# An antibody Fv against vacuolar ATP synthase subunit F

The binder covers a lysine-rich helical face, and the loops beside it, on vacuolar ATP synthase subunit F from Vairimorpha. The structures are computational predictions, and every outcome is likewise calculated from the modelled interface rather than measured.

Target sequence: MDYKTHNSVGILGDEDTINGFMISGIQLDTKNPNLIQVTYNTPEEDLKKMFTKLILRKDLALILVCDFVYEKILEEIKKYDGLIPSIIEIPSKIKCEH

Starting Fv: VH: EVQLVESGGGLVQPGGSLRLSCAASGFTSKIIVDHWVRQAPGKGLEWVASINDFVSLTSYADSVKGRFTISADTSKNTAYLQMNSLRAEDTAVYYCAREVLTRSSPDEPDEDRYWGQGTLVTVSS VL: DIQMTQSPSSLSASVGDRVTITCRASQSIIFLEVAWYQQKPGKAPKLLIYSADNLKSGVPSRFSGSRSGTDFTLTISSLQPEDFATYYCQQEYLSFPGTFGQGTKVELK

Co-folded model of the target and the binder:
């Protein structure tokens, strides 16, 4: 993928959410995954690293972050003041107590 | 012009401590990863520790966990390596390195990595 | 730590030879990448390849990188006199640099 333009979407979320967006036309970059599947049990440290990886990509216009992830990395999102990509919280089916 | 300068190396006895500094200048990026890499005389490169202050994460090689602490002072654009309980096998040239991804423009260059000149740490009786 | 096993530890080659160096990760992990460095005596390492197969700006096109599973390969298509040096792979996981391979010394035959 040529990283010169911000025309793609990143997702940090559960399997169902990612599958839903792929059905709607969001394409997966298999060499440098823009769609990163996580679960409720994914270590917070890895979520932070995944977030860092996505915000540093020059090909993303926005990053969709499922609510259960968003809550865990809220401080990092607040610190992020980059021009692009934009960070958008989206709902997920996983939002429940565990 | 970007530059990384290590300091703080020297001779220390086993069990002693040293604090290495990596002063950075000329960098404009807010998202960086600093790390320390060491090289014992005549040996290969060994990663020691990394810090991403943006997400408040650090990581350490198994050989230094519990003895070394990496930190950063953003206001001074400086990274540090606090080395405690030093052993003879810690003798090496210590390099600091910085990975920078620039995000001020869509046309910014790809991933940049910079290295300092190295500072010698000798742990000997 | 993910271990990076680099082979060979040394090789002898002539100018014009094709040189291949391999670095194997101890685990199959999503988002594992590798950087390749060249180091000459008394100098800091110089980045050649990042993210397994991306050539660093200003590095000659005779250098290339590839991956197959846990195997990462650095290739020099036609060795030049300035390429006699020691080469290292370095693990990268989710944009965090990590462990190095043990190095490969490329010497004039």
């Amino acid at each position: 993928m040529d990283y010169k333009t911000h025309n793609s979407v990143g997702i940090l979320g559960d399997e169902d959410t990612i599958n839903g967006f792929m059905i709607s036309g969001i394409q997966l970059d298999t060499k440098n995954p823009n769609l990163i599947q996580v679960t409720y049990n994914t270590p917070e440290e890895d979520l932070k690293k995944m977030f860092t990886k996505l915000i540093l990509r020059k090909d993303l216009a926005l990053i969709l972050v499922c609510d259960f992830v968003y809550e865990k990395i809220l401080e990092e999102i607040k610190k992020y003041d980059g021009l692009i990509p934009s960070i958008i919280e989206i709902p997920s089916k996983i939002k429940c107590e565990h | 012009e970007v530059q990384l300068v290590e300091s703080g190396g020297g001779l220390v006895q086993p069990g002693g401590s040293l604090r290495l500094s990596c002063a950075a200048s000329g960098f404009t990026s807010k998202i960086i990863v600093d790390h320390w890499v060491r090289q014992a005389p005549g040996k290969g490169l060994e990663w020691v520790a990394s810090i991403n202050d943006f997400v408040s994460l650090t990581s350490y090689a198994d050989s230094v966990k519990g003895r070394f602490t990496i930190s950063a002072d953003t206001s001074k654009n400086t990274a540090y390596l606090q080395m405690n309980s030093l052993r003879a096998e810690d003798t090496a040239v210590y390099y600091c390195a910085r990975e920078v991804l620039t995000r001020s423009s869509p046309d910014e260059p790809d991933e940049d990595r910079y290295w300092g000149q190295g500072t010698l740490v000798t742990v000997s009786s | 730590d993910i271990q990076m096993t680099q082979s060979p530890s040394s090789l002898s080659a002539s100018v014009g030879d094709r040189v291949t160096i391999t670095c194997r990760a101890s685990q199959s992990i999503i988002f594992l990448e590798v950087a390749w460095y060249q180091q000459k005596p008394g100098k800091a390492p110089k980045l050649l390849i990042y993210s397994a197969d991306n050539l660093k700006s200003g590095v000659p096109s005779r250098f290339s990188g590839s991956r197959s599973g846990t195997d990462f390969t650095l290739t020099i298509s036609s060795l030049q006199p300035e390429d006699f040096a020691t080469y290292y792979c370095q693990q990268e996981y989710l944009s965090f640099p990590g462990t190095f391979g043990q190095g490969t010394k490329v010497e004039l035959k």

Numbering runs sequentially along each chain and follows no antibody scheme. At the start, both binder chains rest on the target helix spanning E45 to L56, and the heavy chain also reaches target E76, K79 and D81.

## The tip of CDR-H3

The first trial introduces heavy-chain P to G at position 106 and P to I at position 109, which are predicted to leave binding about the same. The old prolines only graze the target, one at Y3 and K4 and the other at K58, and neither replacement finds a lasting contact. The starting design remains the running best.

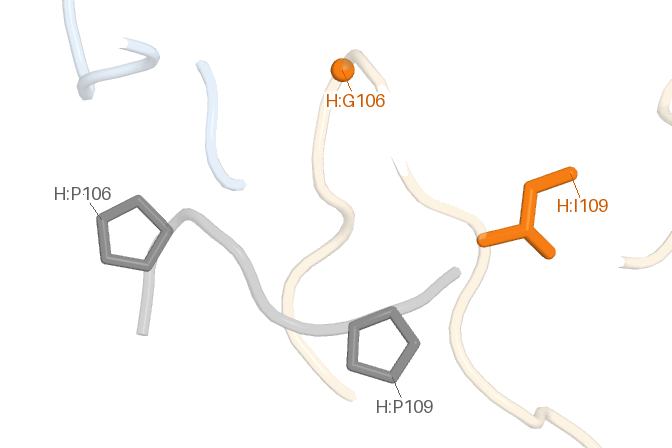
Heavy-chain P to G at 106 and P to I at 109, with the old binder overlaid on the new pose; old side chains are gray, new ones orange, and target residues blue, though none is near enough to show here. Throughout, dashed lines are the polar contacts of just the one model drawn; the text counts only contacts that most of the models share.

With heavy-chain D to P at position 107 and P to I at position 109 in place, the binder is predicted to outbind the running best. Heavy-chain D107 merely brushes target K4, whereas the proline rests against Y3, plausibly a good match of nonpolar and aromatic rings. Heavy-chain S104 also gains backbone hydrogen bonds with target L56 and K58, and heavy-chain P106 reaches target N32. The isoleucine again has no stable contact, which suggests that position 107 matters more, although it is not changed alone. Both swaps are carried forward.

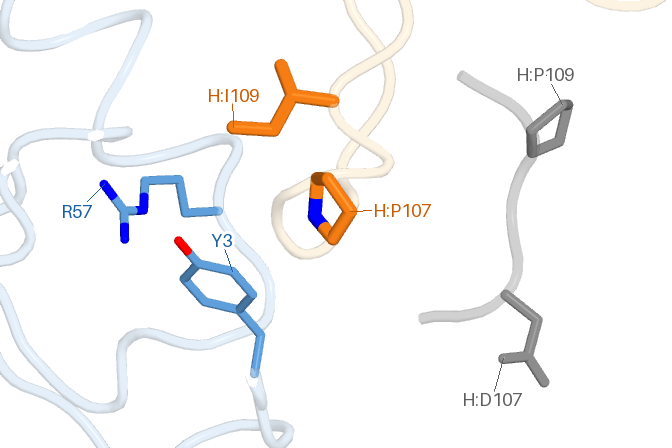
Heavy-chain D to P at 107 and P to I at 109 beside target Y3 and R57, with the old binder overlaid on the new pose.

## The light-chain edge and the heavy-chain loops

The next trial pairs heavy-chain S to N at position 105 with light-chain L to T at position 94; predicted affinity decreases relative to the running best. Position 105 skims the target either way. The leucine lies across target D46, K49, M50 and K53, while the shorter, more polar threonine keeps only K49 and M50. The salt bridge from heavy-chain K30 to target D81 also disappears, along with some CDR-H2 packing, so the cost may be spread out.

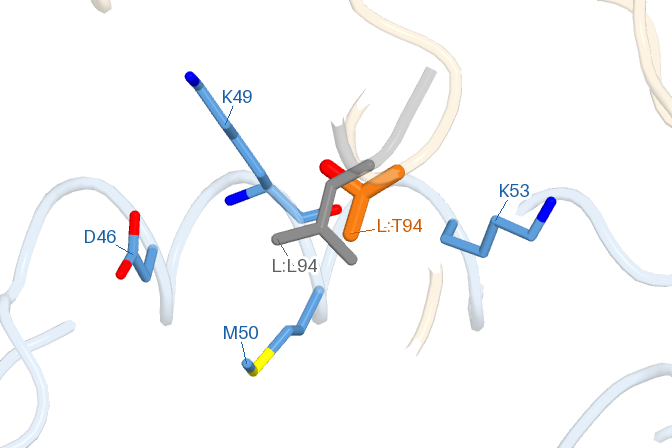
Light-chain L to T at 94 among target D46, K49, M50 and K53.

Under heavy-chain P to Y at position 106 and light-chain L to Q at position 94, computed affinity moves sharply downward. These swaps put a bulky ring where proline meets target Y3, N32 and R57, and a polar amide where leucine covers the helix. The variant cannot be placed reliably on the target, so its contacts offer no explanation.

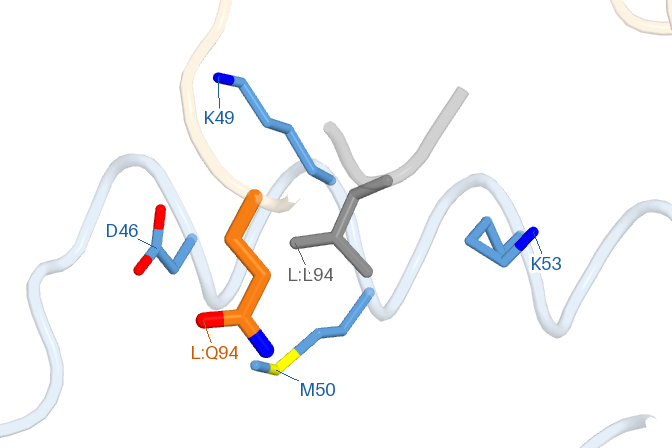
Light-chain L to Q at 94, overlaid on the earlier pose, with target D46, K49, M50 and K53.

Carrying heavy-chain T to V at position 58 and light-chain F to D at position 31, the binder is impaired in predicted binding. The threonine has only a glancing contact with target E45 to lose, but the phenylalanine sits on target P33 and I36. Aspartate leaves that patch, as might be expected of a charge facing nonpolar side chains. The running best stands.

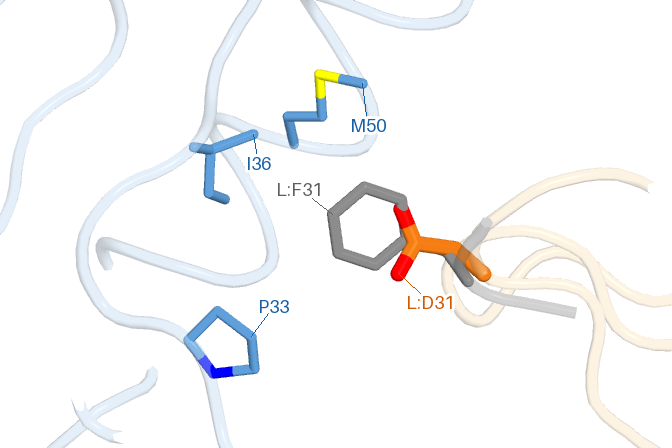
Light-chain F to D at 31 near target P33, I36 and M50.

## The target loop at K58 and D59

The variant with heavy-chain S to G at position 104 and P to G at position 106 is predicted to engage the target far more strongly than the running best. Position 104 gives up its backbone hydrogen bonds, while position 106 trades packing for backbone hydrogen bonds with target K58 and D59. Glycine has the amide hydrogen that proline lacks, and its flexibility probably helps the two backbones meet. Heavy-chain P107 also spreads onto target N32 and D59.

The same glycine at 106 brings no gain in the first trial, so any benefit seems to depend on its neighbours. Both swaps are carried forward.

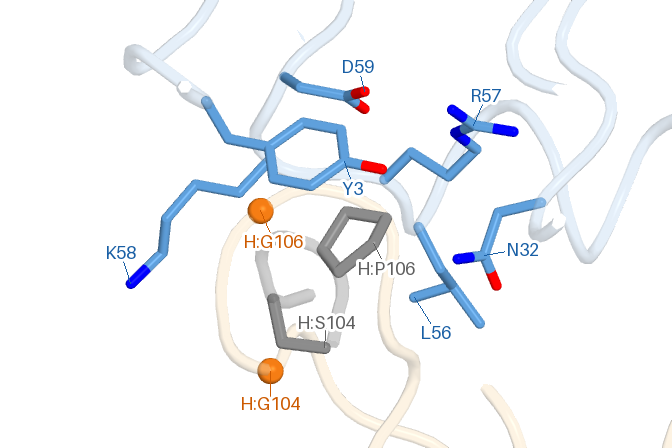
Heavy-chain S to G at 104 and P to G at 106 with target Y3, N32, L56, R57, K58 and D59.

Introducing heavy-chain L to F at position 101 and G to A at position 106 is expected to lower binding greatly. Either residue at 101 lies against target L56. Alanine still touches target K58 and D59, but without the backbone bonds, and heavy-chain P107 slips off D59. Even a methyl group may be too much here, though the phenylalanine could share the blame.

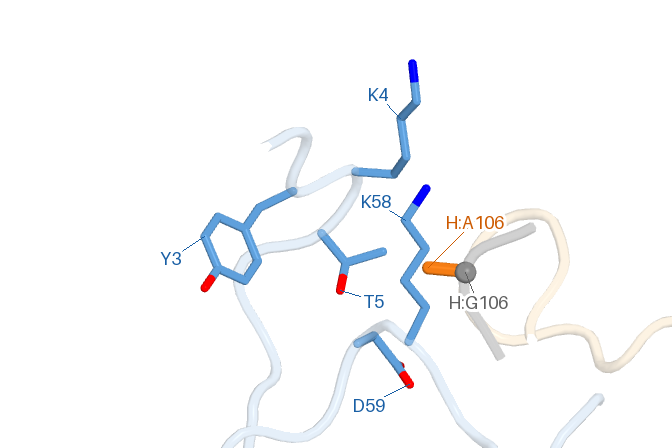
Heavy-chain G to A at 106 with target Y3, K4, T5, K58 and D59.

## Across the helical face and its rim

With heavy-chain K to D at position 30 and light-chain S to G at position 95 in place, the modelled binder underperforms the running best. The lysine's salt bridge to target D81 and the serine's hydrogen bond to target K53 both vanish. Aspartate carries the same charge as D81, and glycine has no hydroxyl to offer.

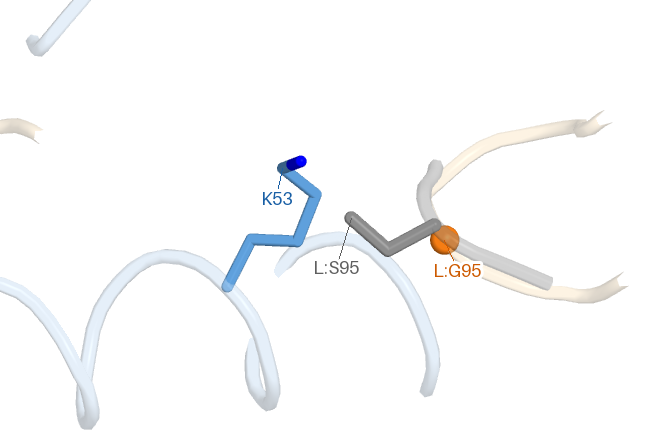
Light-chain S to G at 95 beside target K53.

Another trial combines heavy-chain G to T at position 106 with light-chain F to Y at position 31; computed affinity decreases. Like alanine, threonine replaces the backbone bonds to target K58 and D59 with packing, apparently a poor exchange. The tyrosine keeps target M50 but loses I36, and heavy-chain L101 loses its hold on target L56.

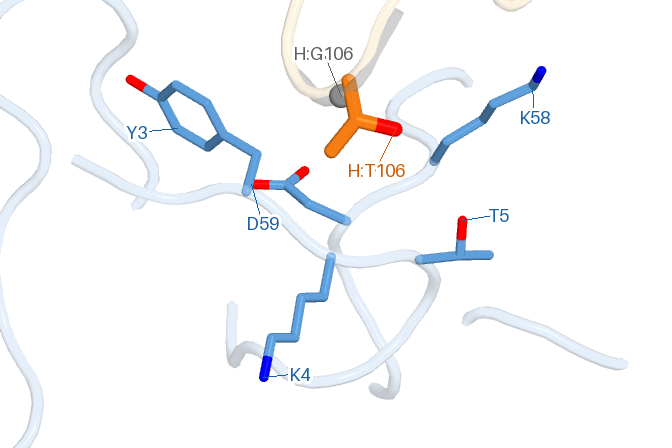
Heavy-chain G to T at 106 with target Y3, K4, T5, K58 and D59.

Under heavy-chain F to I at position 54 and light-chain S to T at position 95, predicted affinity moves downward. Isoleucine preserves the backbone hydrogen bond to target K79 but not the ring's packing against I55 and K79. Threonine, despite its hydroxyl, loses the bond to target K53. Similar chemistry seems insufficient when the shape differs.

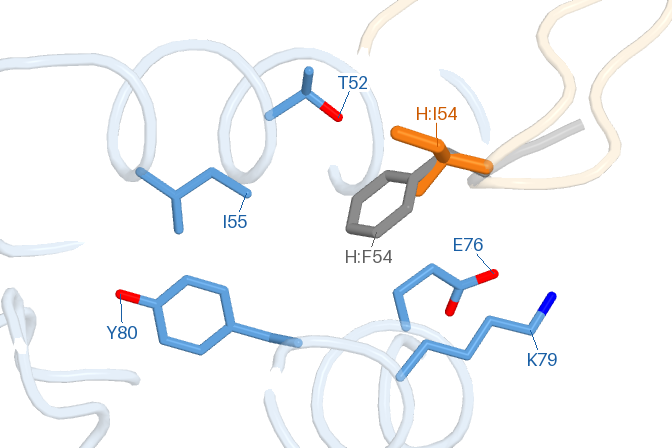
Heavy-chain F to I at 54 among target T52, I55, E76, K79 and Y80.

Carrying light-chain L to M at position 94 and S to G at position 95, the binder falls behind the running best in modelled binding. Methionine covers target K49, M50 and K53 as leucine does, so the missing serine hydrogen bond to K53 is the likelier cause.

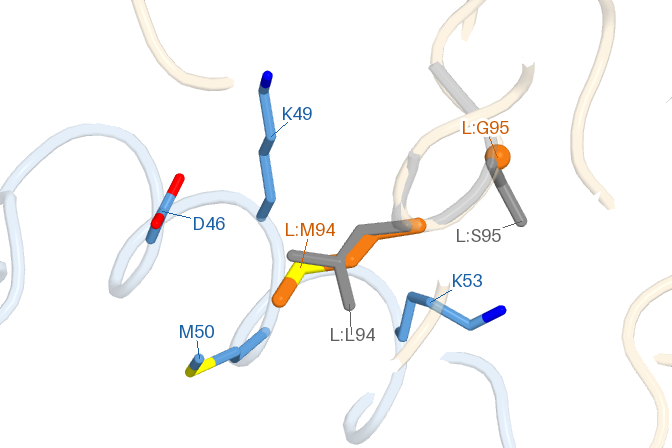
Light-chain L to M at 94 and S to G at 95 with target D46, K49, M50 and K53.

## The patch at target Y3 and N32, and its neighbours

The variant with heavy-chain P to G at position 107 and light-chain Y to F at position 93 is computed to engage the target far less strongly than the running best. Glycine exchanges proline's packing on target Y3, N32 and D59 for a backbone hydrogen bond to N32, and neighbouring heavy-chain G106 loses its backbone bonds. The rigid proline may therefore help position the loop. Phenylalanine still touches target D46 but lacks the hydroxyl to bond with it.

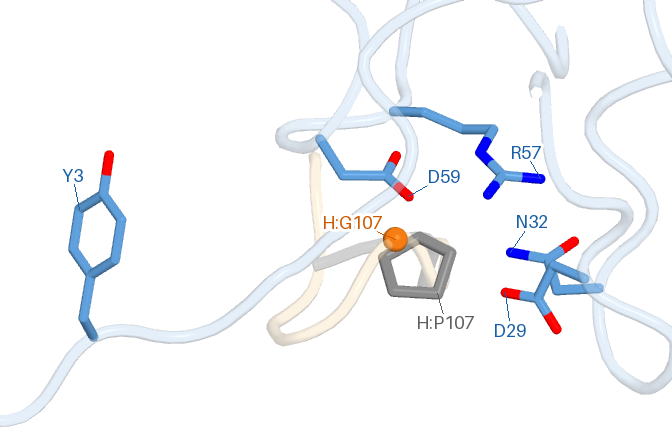
Heavy-chain P to G at 107 with target Y3, D29, N32, R57 and D59.

Introducing heavy-chain I to V at position 31 and light-chain F to P at position 31 is predicted to lower binding. Valine, a carbon shorter, keeps target L56 but no longer reaches T52, and proline leaves target I36 and M50 without a steady partner at that position. Lost nonpolar contact plausibly explains the decline.

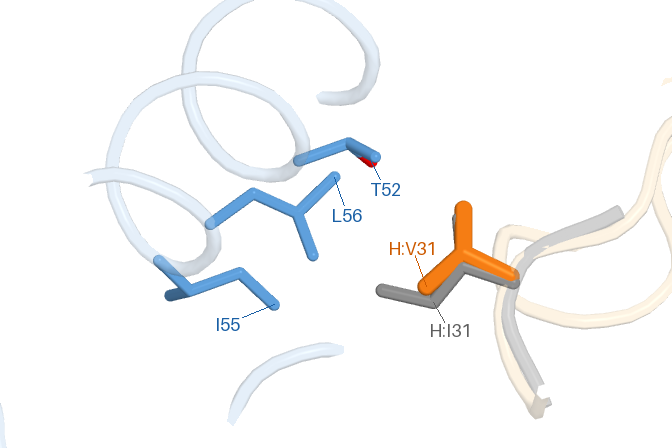
Heavy-chain I to V at 31 near target T52, I55 and L56.

With heavy-chain P to G at position 107 and light-chain S to G at position 95 in place, the binder is expected to fall far short of the running best. Both the proline's packing and the serine's bond to target K53 are gone. The drop exceeds those of the other trials with glycine at light-chain 95, again suggesting that the proline matters.

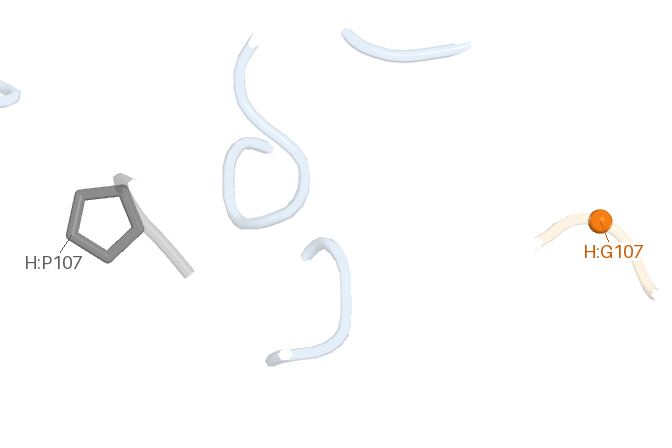
Heavy-chain P to G at 107, with the old binder overlaid on the new pose and no target residue near enough to show.

A further trial makes heavy-chain D to W at position 53 and G to F at position 104; predicted affinity decreases steeply. Tryptophan only grazes target K79, as aspartate does, and phenylalanine loses glycine's faint contact with target K58. Packing grows elsewhere, but heavy-chain G106 loses its backbone bonds, perhaps because the added bulk reshapes the loop.

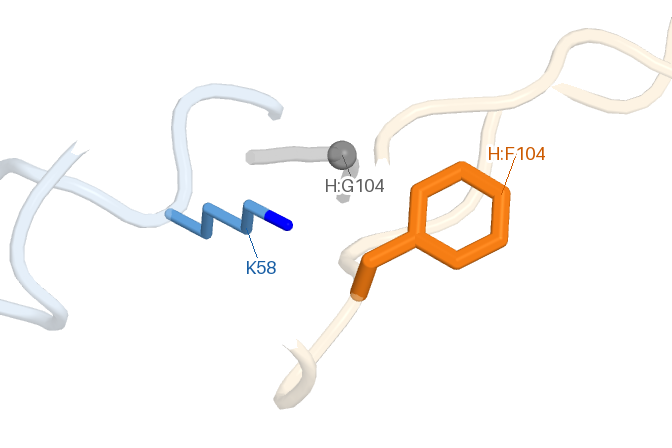
Heavy-chain G to F at 104 near target K58, with the old binder overlaid on the new pose.

## The whole interface

The best design carries four heavy-chain swaps: S to G at position 104, P to G at position 106, D to P at position 107 and P to I at position 109. It is predicted to bind far better than the start, with moderate confidence in the modelled interface.

Final Fv: VH: EVQLVESGGGLVQPGGSLRLSCAASGFTSKIIVDHWVRQAPGKGLEWVASINDFVSLTSYADSVKGRFTISADTSKNTAYLQMNSLRAEDTAVYYCAREVLTRGSGPEIDEDRYWGQGTLVTVSS VL: DIQMTQSPSSLSASVGDRVTITCRASQSIIFLEVAWYQQKPGKAPKLLIYSADNLKSGVPSRFSGSRSGTDFTLTISSLQPEDFATYYCQQEYLSFPGTFGQGTKVELK

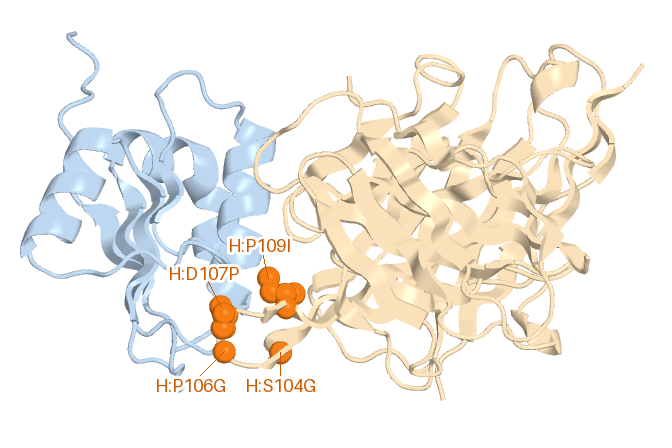
The final complex, with the target pale blue, the binder pale orange and the changed side chains as orange spheres.

The predictions favor a CDR-H3 that pairs its backbone with target K58 and D59, using glycines at heavy-chain 104 and 106 and a proline at 107 against target Y3 and N32. Nearby, heavy-chain R103 bonds to the target backbone, though it is never varied, and heavy-chain I109 now joins L101 on target L56.

Across the helical face, they favor sizeable nonpolar side chains at heavy-chain I31 and F54 and light-chain F31 and L94. Polar partners complete the fit: heavy-chain K30 for target D81, light-chain Y93 for target D46, and light-chain S95 for target K53. Because the swaps come in pairs, each preference is an inference. Taken together, the predictions argue against adding side chains at the CDR-H3 glycines, loosening the adjacent proline, shrinking or charging the nonpolar contacts, and removing the polar partners.